Mutations in a helical minibinder directed at Acinetobacter GrlR

Target, the negative regulator GrlR from Acinetobacter (possibly one domain of it): MKDGIYLLIFKSEEKDFGIGVLVVDDSKANGGDITYSYNGIIEENRLVLSLNKHNINIHSLFGDFGLLKINLSFHEDNQGYILHGNIENLQSVPLLVHAKLIGKVE

Starting binder, 73 residues: SEEEEELIEMLERALIREARGYEGDEEAFEAFLDWLERLLERAKLPPRLRRRFRRVFRSVRRKARRIFEELRQ

The site is mostly β-strand. On the target it includes the hydrophobic side chains Ile5, Leu7, Ile19, Val21, Val23 and Ile102, the stretch from Asn30 to Ile34, and the C-terminal residues through Glu106. The binder meets it with three helices and the loop between helices 2 and 3. All structures and binding effects here are computed, not measured, and may be mistaken. Each round mutates the best design so far, called the parent, and mutations always refer to the binder.

Round 1. The predicted binding verdict on E3D+L36V is much worsened. In the parent, binder Glu3 in helix 1 only grazes target Gln79, while binder Leu36 in helix 2 rests on target Val21. The mutant yields no reliable pose. Both side chains become shorter, and lost reach toward Val21 is a plausible cause, but the two effects cannot be separated. The starting design remains the parent.

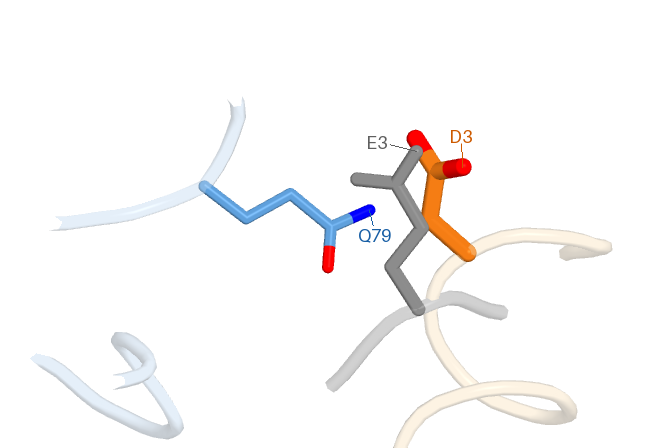
E3D beside target Gln79, with the old side chain in gray, the new one in orange and the target in blue. Here and below, any dashes link polar atoms that lie close in one sampled model; only those that persist from model to model count as bonds in the text.

Round 2. Next is E3Q+K44R, which is predicted to help binding. Binder Gln3 packs against target Gln79, which Glu3 scarcely reached. In the binder loop, Lys44 offered only a backbone-to-backbone hydrogen bond with target Glu106. Arg44 keeps it, packs on Glu106, adds a hydrogen bond to its backbone and forms a salt bridge with target Asp25. Arginine's broad, positive guanidinium group suits this acidic edge, although neither mutation is tested alone. Elsewhere, binder Ile8 gains contact with target Ile102, and binder Tyr22 loses its hydrogen bond to the backbone of target Ile34. Both mutations are carried forward.

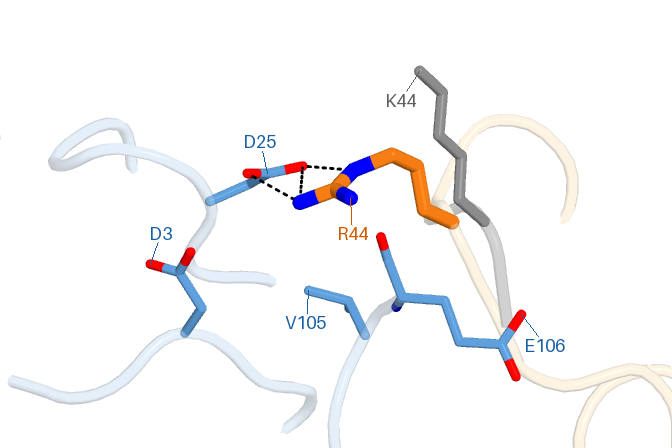
K44R with target Asp3, Asp25, Val105 and Glu106.

Round 3. Carrying F32Y, the binder is predicted to be severely impaired relative to the parent. Binder Phe32, in helix 2, lies against target Asp33 and Ile34. Tyrosine adds only a hydroxyl to that ring, yet the complex can no longer be modelled with confidence, so there are no new contacts to explain the loss. The parent stands.

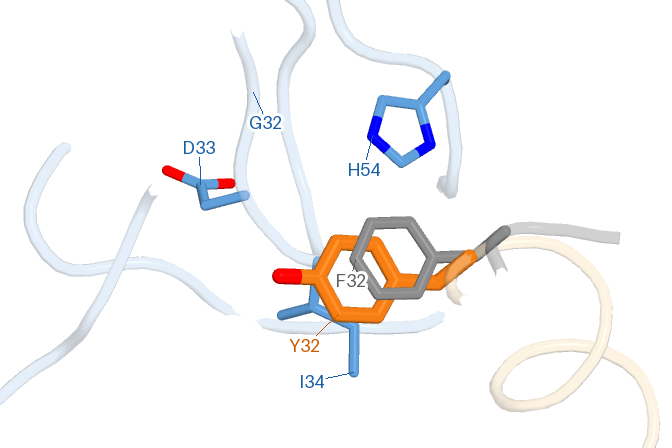
F32Y with target Gly32, Asp33, Ile34 and His54.

Round 4. Should M10L be made, recognition of the target is expected to continue essentially unaltered. Methionine and leucine at this helix 1 position both pack on target Leu7, suggesting that either flexible or branched hydrophobic bulk serves. Met10 is retained.

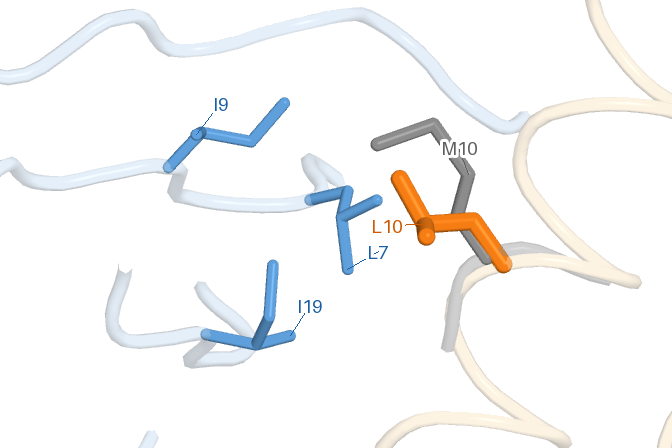
M10L with target Leu7, Ile9 and Ile19.

Round 5. For L7N, the computed verdict on binding is improved. Binder Leu7, in helix 1, packed on target Lys100 and Ile102. Asn7 keeps the Lys100 contact and gives up Ile102, but hydrogen-bonds to the backbone of target Leu101. A small amide may suit this spot because it can pair with exposed strand backbone, as a leucine side chain cannot. Neighboring contacts also shift: binder Glu4 reaches target Leu101 and binder Met10 reaches target Lys100, while binder Gln3 leaves target Gln79 and binder Leu11 leaves target Val21. This design becomes the parent.

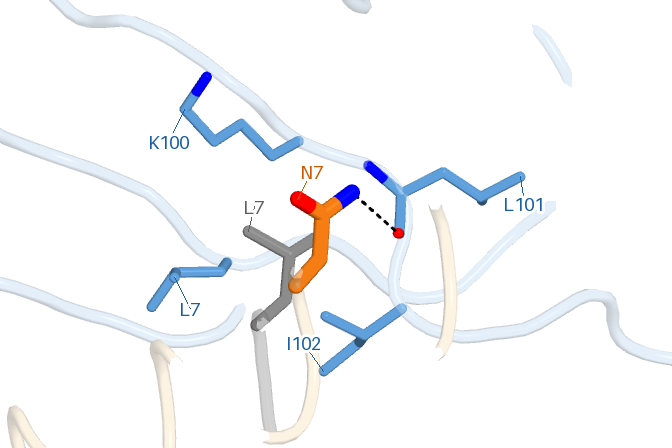
L7N with target Leu7, Lys100, Leu101 and Ile102.

Round 6. Consider N7P, which is predicted to hurt binding. Binder Pro7 packs on target Ile102, but the Lys100 contact and the hydrogen bond to Leu101 disappear. Binder Glu4, Ile8 and Leu11 also lose their former partners, and new contacts elsewhere evidently do not compensate. Proline cannot donate a hydrogen bond and tends to distort helices, so it may unsettle how helix 1 sits. Asn7 stays.

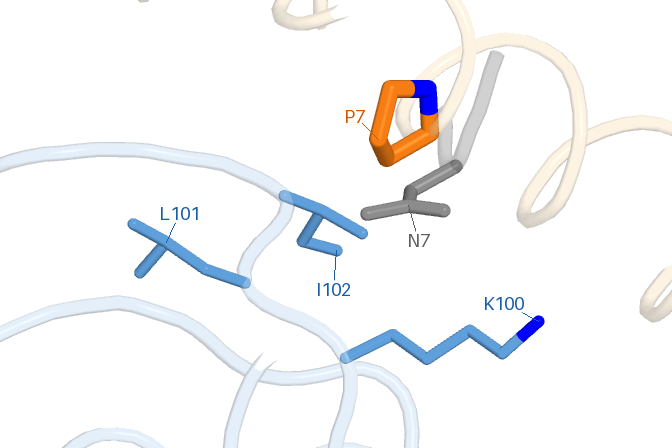
N7P with target Lys100, Leu101 and Ile102.

Round 7. With E4A+F32Y, the binder is about level with the parent in modelled binding. In helix 1, binder Ala4 touches target Ile102, whereas Glu4 touched Leu101. Binder Tyr32 packs on target Asp33 and Ile34 just as phenylalanine does. The collapse in round 3 therefore does not reflect a general ban on tyrosine. This design also differs at positions 4 and 7, and the contacts do not reveal why the results diverge. Neither mutation is kept.

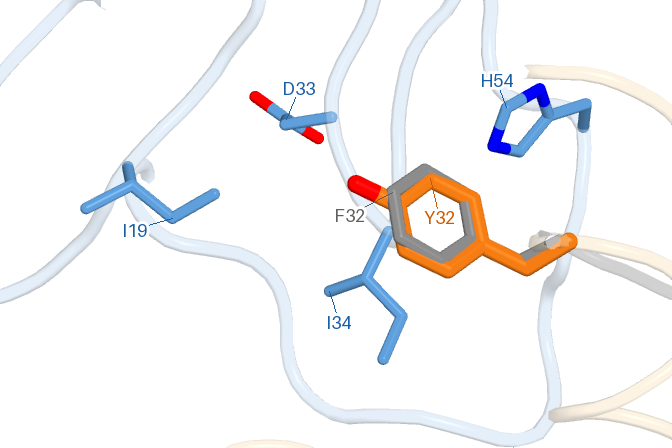
F32Y with target Ile19, Asp33, Ile34 and His54.

Round 8. If L11S+L36I is introduced, predicted recognition deteriorates sharply. In the parent, binder Leu11 in helix 1 contacts target Leu7, and binder Leu36 contacts target Val21. The mutant has no dependable pose. Serine removes hydrophobic bulk, and isoleucine, like valine in round 1, branches close to the helix backbone. Either could spoil the fit, and the pair is discarded.

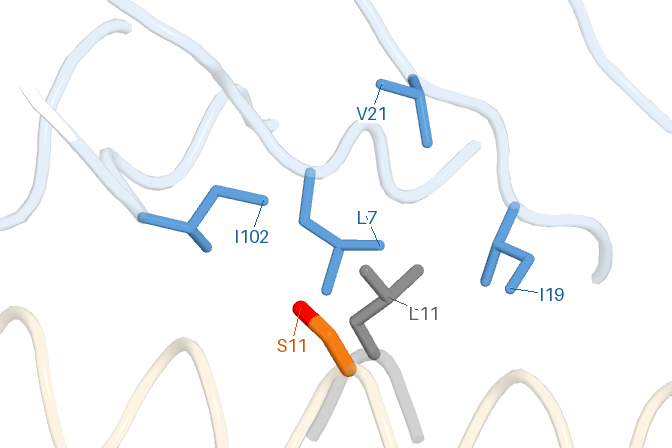
L11S with target Leu7, Ile19, Val21 and Ile102.

Round 9. The binding verdict for M10L+Y22F is steady, by prediction. Binder Leu10 reproduces methionine's contacts with target Leu7 and Lys100. In helix 1, binder Phe22 packs on target Ile34 as Tyr22 does. The parent already lacks the Tyr22 hydrogen bond, so the hydroxyl is probably dispensable. Target Ile34 also gains binder Glu18 as a neighbor and loses binder Phe29. The parent is unchanged.

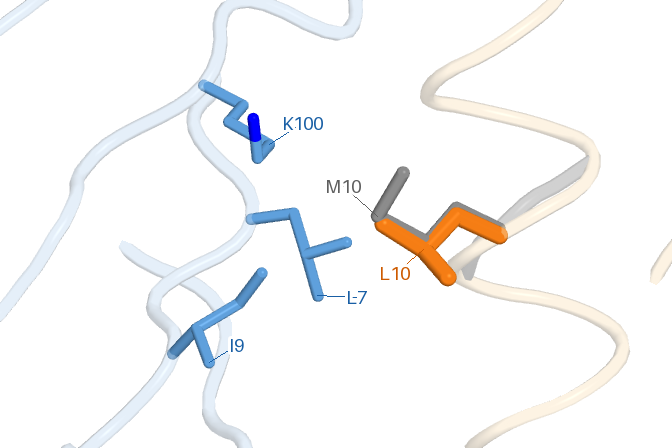
M10L with target Leu7, Ile9 and Lys100.

Round 10. Turning to F32M, the prediction is that it weakens binding. Binder Met32 holds target Ile34 but loses Asp33, and binder Phe29 also slips off Ile34. A flat ring probably covers this target loop better than a thin, flexible chain, though round 3 shows that a ring alone is no guarantee. Phe32 is kept.

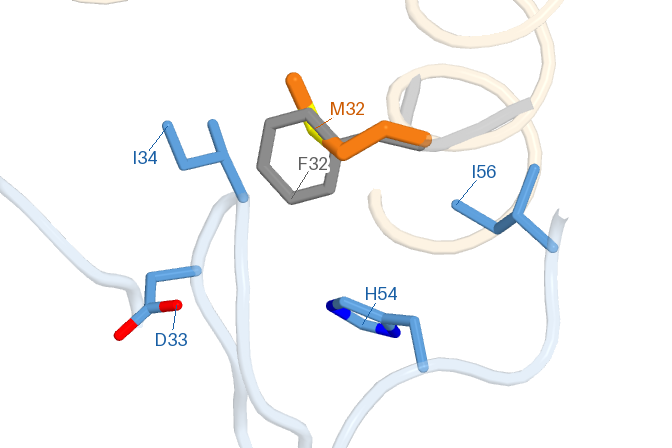
F32M with target Asp33, Ile34, His54 and Ile56.

Round 11. Bearing L45S, the binder is expected to bind much as the parent does. Leu45, in the binder loop, packs on target Ile5, whereas serine only brushes Ile5 and Lys104. Binder Ala43 moves onto target Ile5 and Val23, which may offset the loss. The mutation is not adopted.

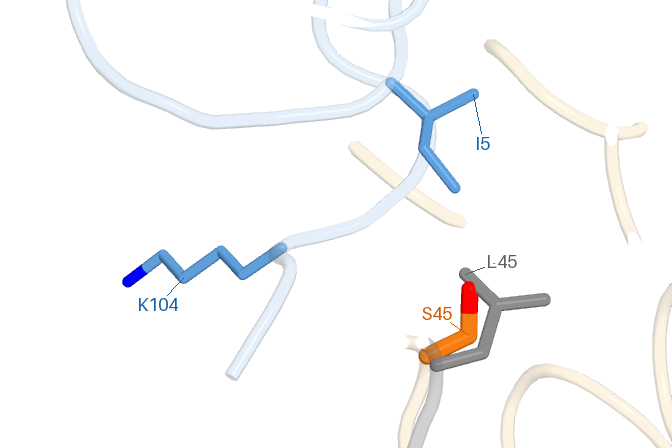
L45S with target Ile5 and Lys104.

Round 12. Should E18I+L45A be made, modelled recognition stays about the same. In helix 1, binder Ile18 keeps glutamate's contact with target Ile19 and adds Ile34, although binder Phe29 loses Ile34. Binder Ala45 only skims target Ile5, Lys104 and Glu106, and binder Ala43 again covers Ile5. As in round 11, a large side chain at position 45 appears unnecessary. The parent stands.

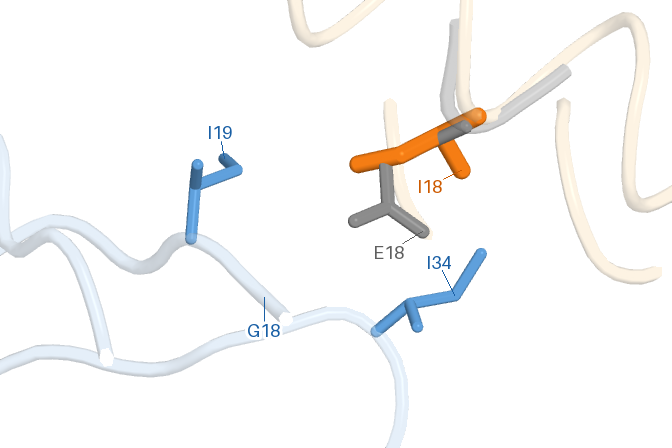
E18I with target Gly18, Ile19 and Ile34.

Round 13. For L11I+F53W, the predicted verdict is far worse binding. The parent places binder Leu11 on target Leu7 and binder Phe53, in helix 3, on target Ile102. No trustworthy pose remains after mutation. Altered branching at position 11 or the larger ring at position 53 could disturb the interface or the binder's own packing, but neither is isolated. Both are dropped.

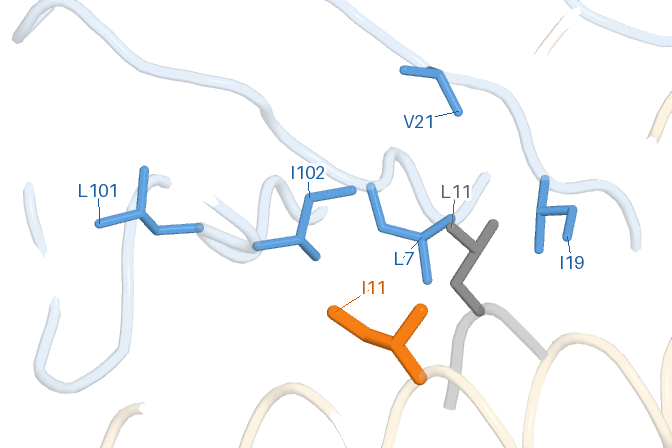
L11I with target Leu7, Ile19, Val21, Leu101 and Ile102.

Round 14. Now take I8A, which is computed to make little difference to binding. Binder Ile8 in helix 1 packs on target Ile102, while alanine makes no consistent contact. Binder Asn7 and Leu11 take over at Ile102. Asn7 also loses target Lys100 and its hydrogen bond to Leu101, so that bond alone may not explain the gain in round 5. Ile8 remains.

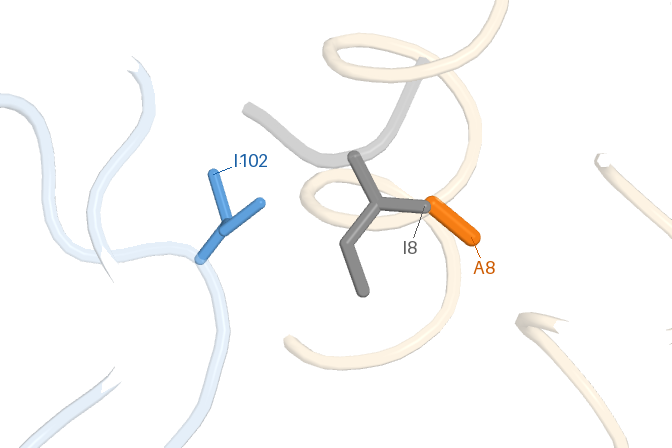
I8A with target Ile102.

Round 15. Carrying A14M+F29V, the binder is roughly unchanged from the parent in predicted binding. In helix 1, binder Met14 extends alanine's contact with target Ile19 to include Ile9. In helix 2, binder Val29 hardly reaches target Ile34, on which Phe29 packed. The effects may cancel, or both may be small. Neither mutation is carried forward.

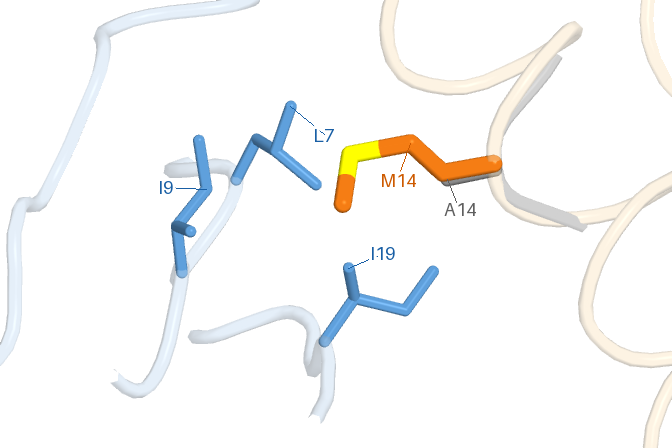
A14M with target Leu7, Ile9 and Ile19.

Round 16. If L39K is made, recognition is expected to deteriorate. Binder Leu39 in helix 2 covers target Val23, Asn30 and Gly31. Lysine merely grazes Gly31, and binder Trp35 loses its contact with that glycine too. A charged, flexible side chain seems poorly suited to a surface that leucine covers closely. Leu39 is retained.

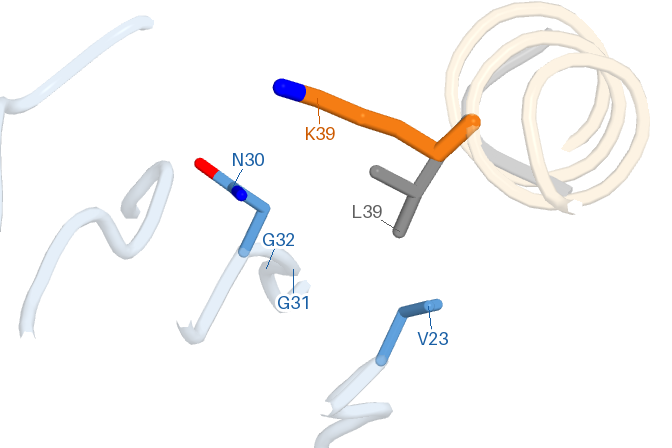
L39K with target Val23, Asn30, Gly31 and Gly32.

The best design is that of round 5, carrying E3Q+L7N+K44R. It has a confidently modelled interface and is predicted to bind far better than the starting binder.

Final binder: SEQEEENIEMLERALIREARGYEGDEEAFEAFLDWLERLLERARLPPRLRRRFRRVFRSVRRKARRIFEELRQ

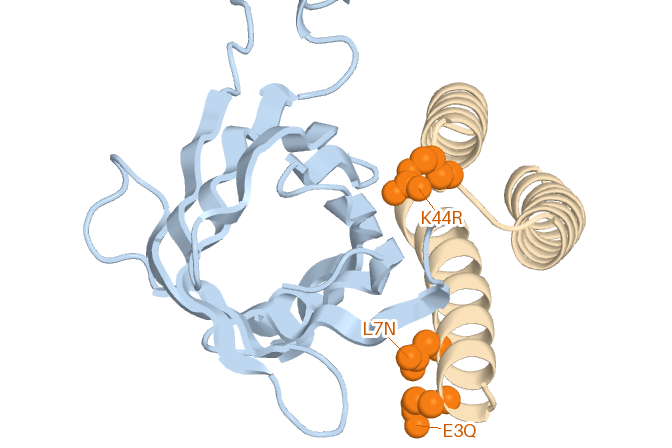
The whole final complex, with the target in pale blue, the binder in pale orange and the side chains that differ from the start as orange spheres.

Against GrlR, the predictions favor a hydrophobic center with polar partners at its edges. At the edges, they favor binder Asn7 beside target Lys100 and Leu101, and binder Arg44 between target Asp25 and Glu106, though Arg44 is only tested together with Gln3. In the center, they favor binder Leu39 over target Val23, Asn30 and Gly31, and an aromatic ring, most dependably phenylalanine, at binder position 32 against target Asp33 and Ile34. Binder Leu11, Leu36 and Phe53, facing target Leu7, Val21 and Ile102 respectively, are best left alone, since every paired mutation involving them loses the pose. Binder Trp35 and Leu40 also sit in the interface but are untested. Binder positions 4, 8, 10, 14, 18, 22, 29 and 45 tolerate at least some change, without a predicted gain. The predictions argue against proline at 7, methionine at 32 and lysine at 39 and, less certainly, against β-branched replacements for the binder leucines at 11 and 36.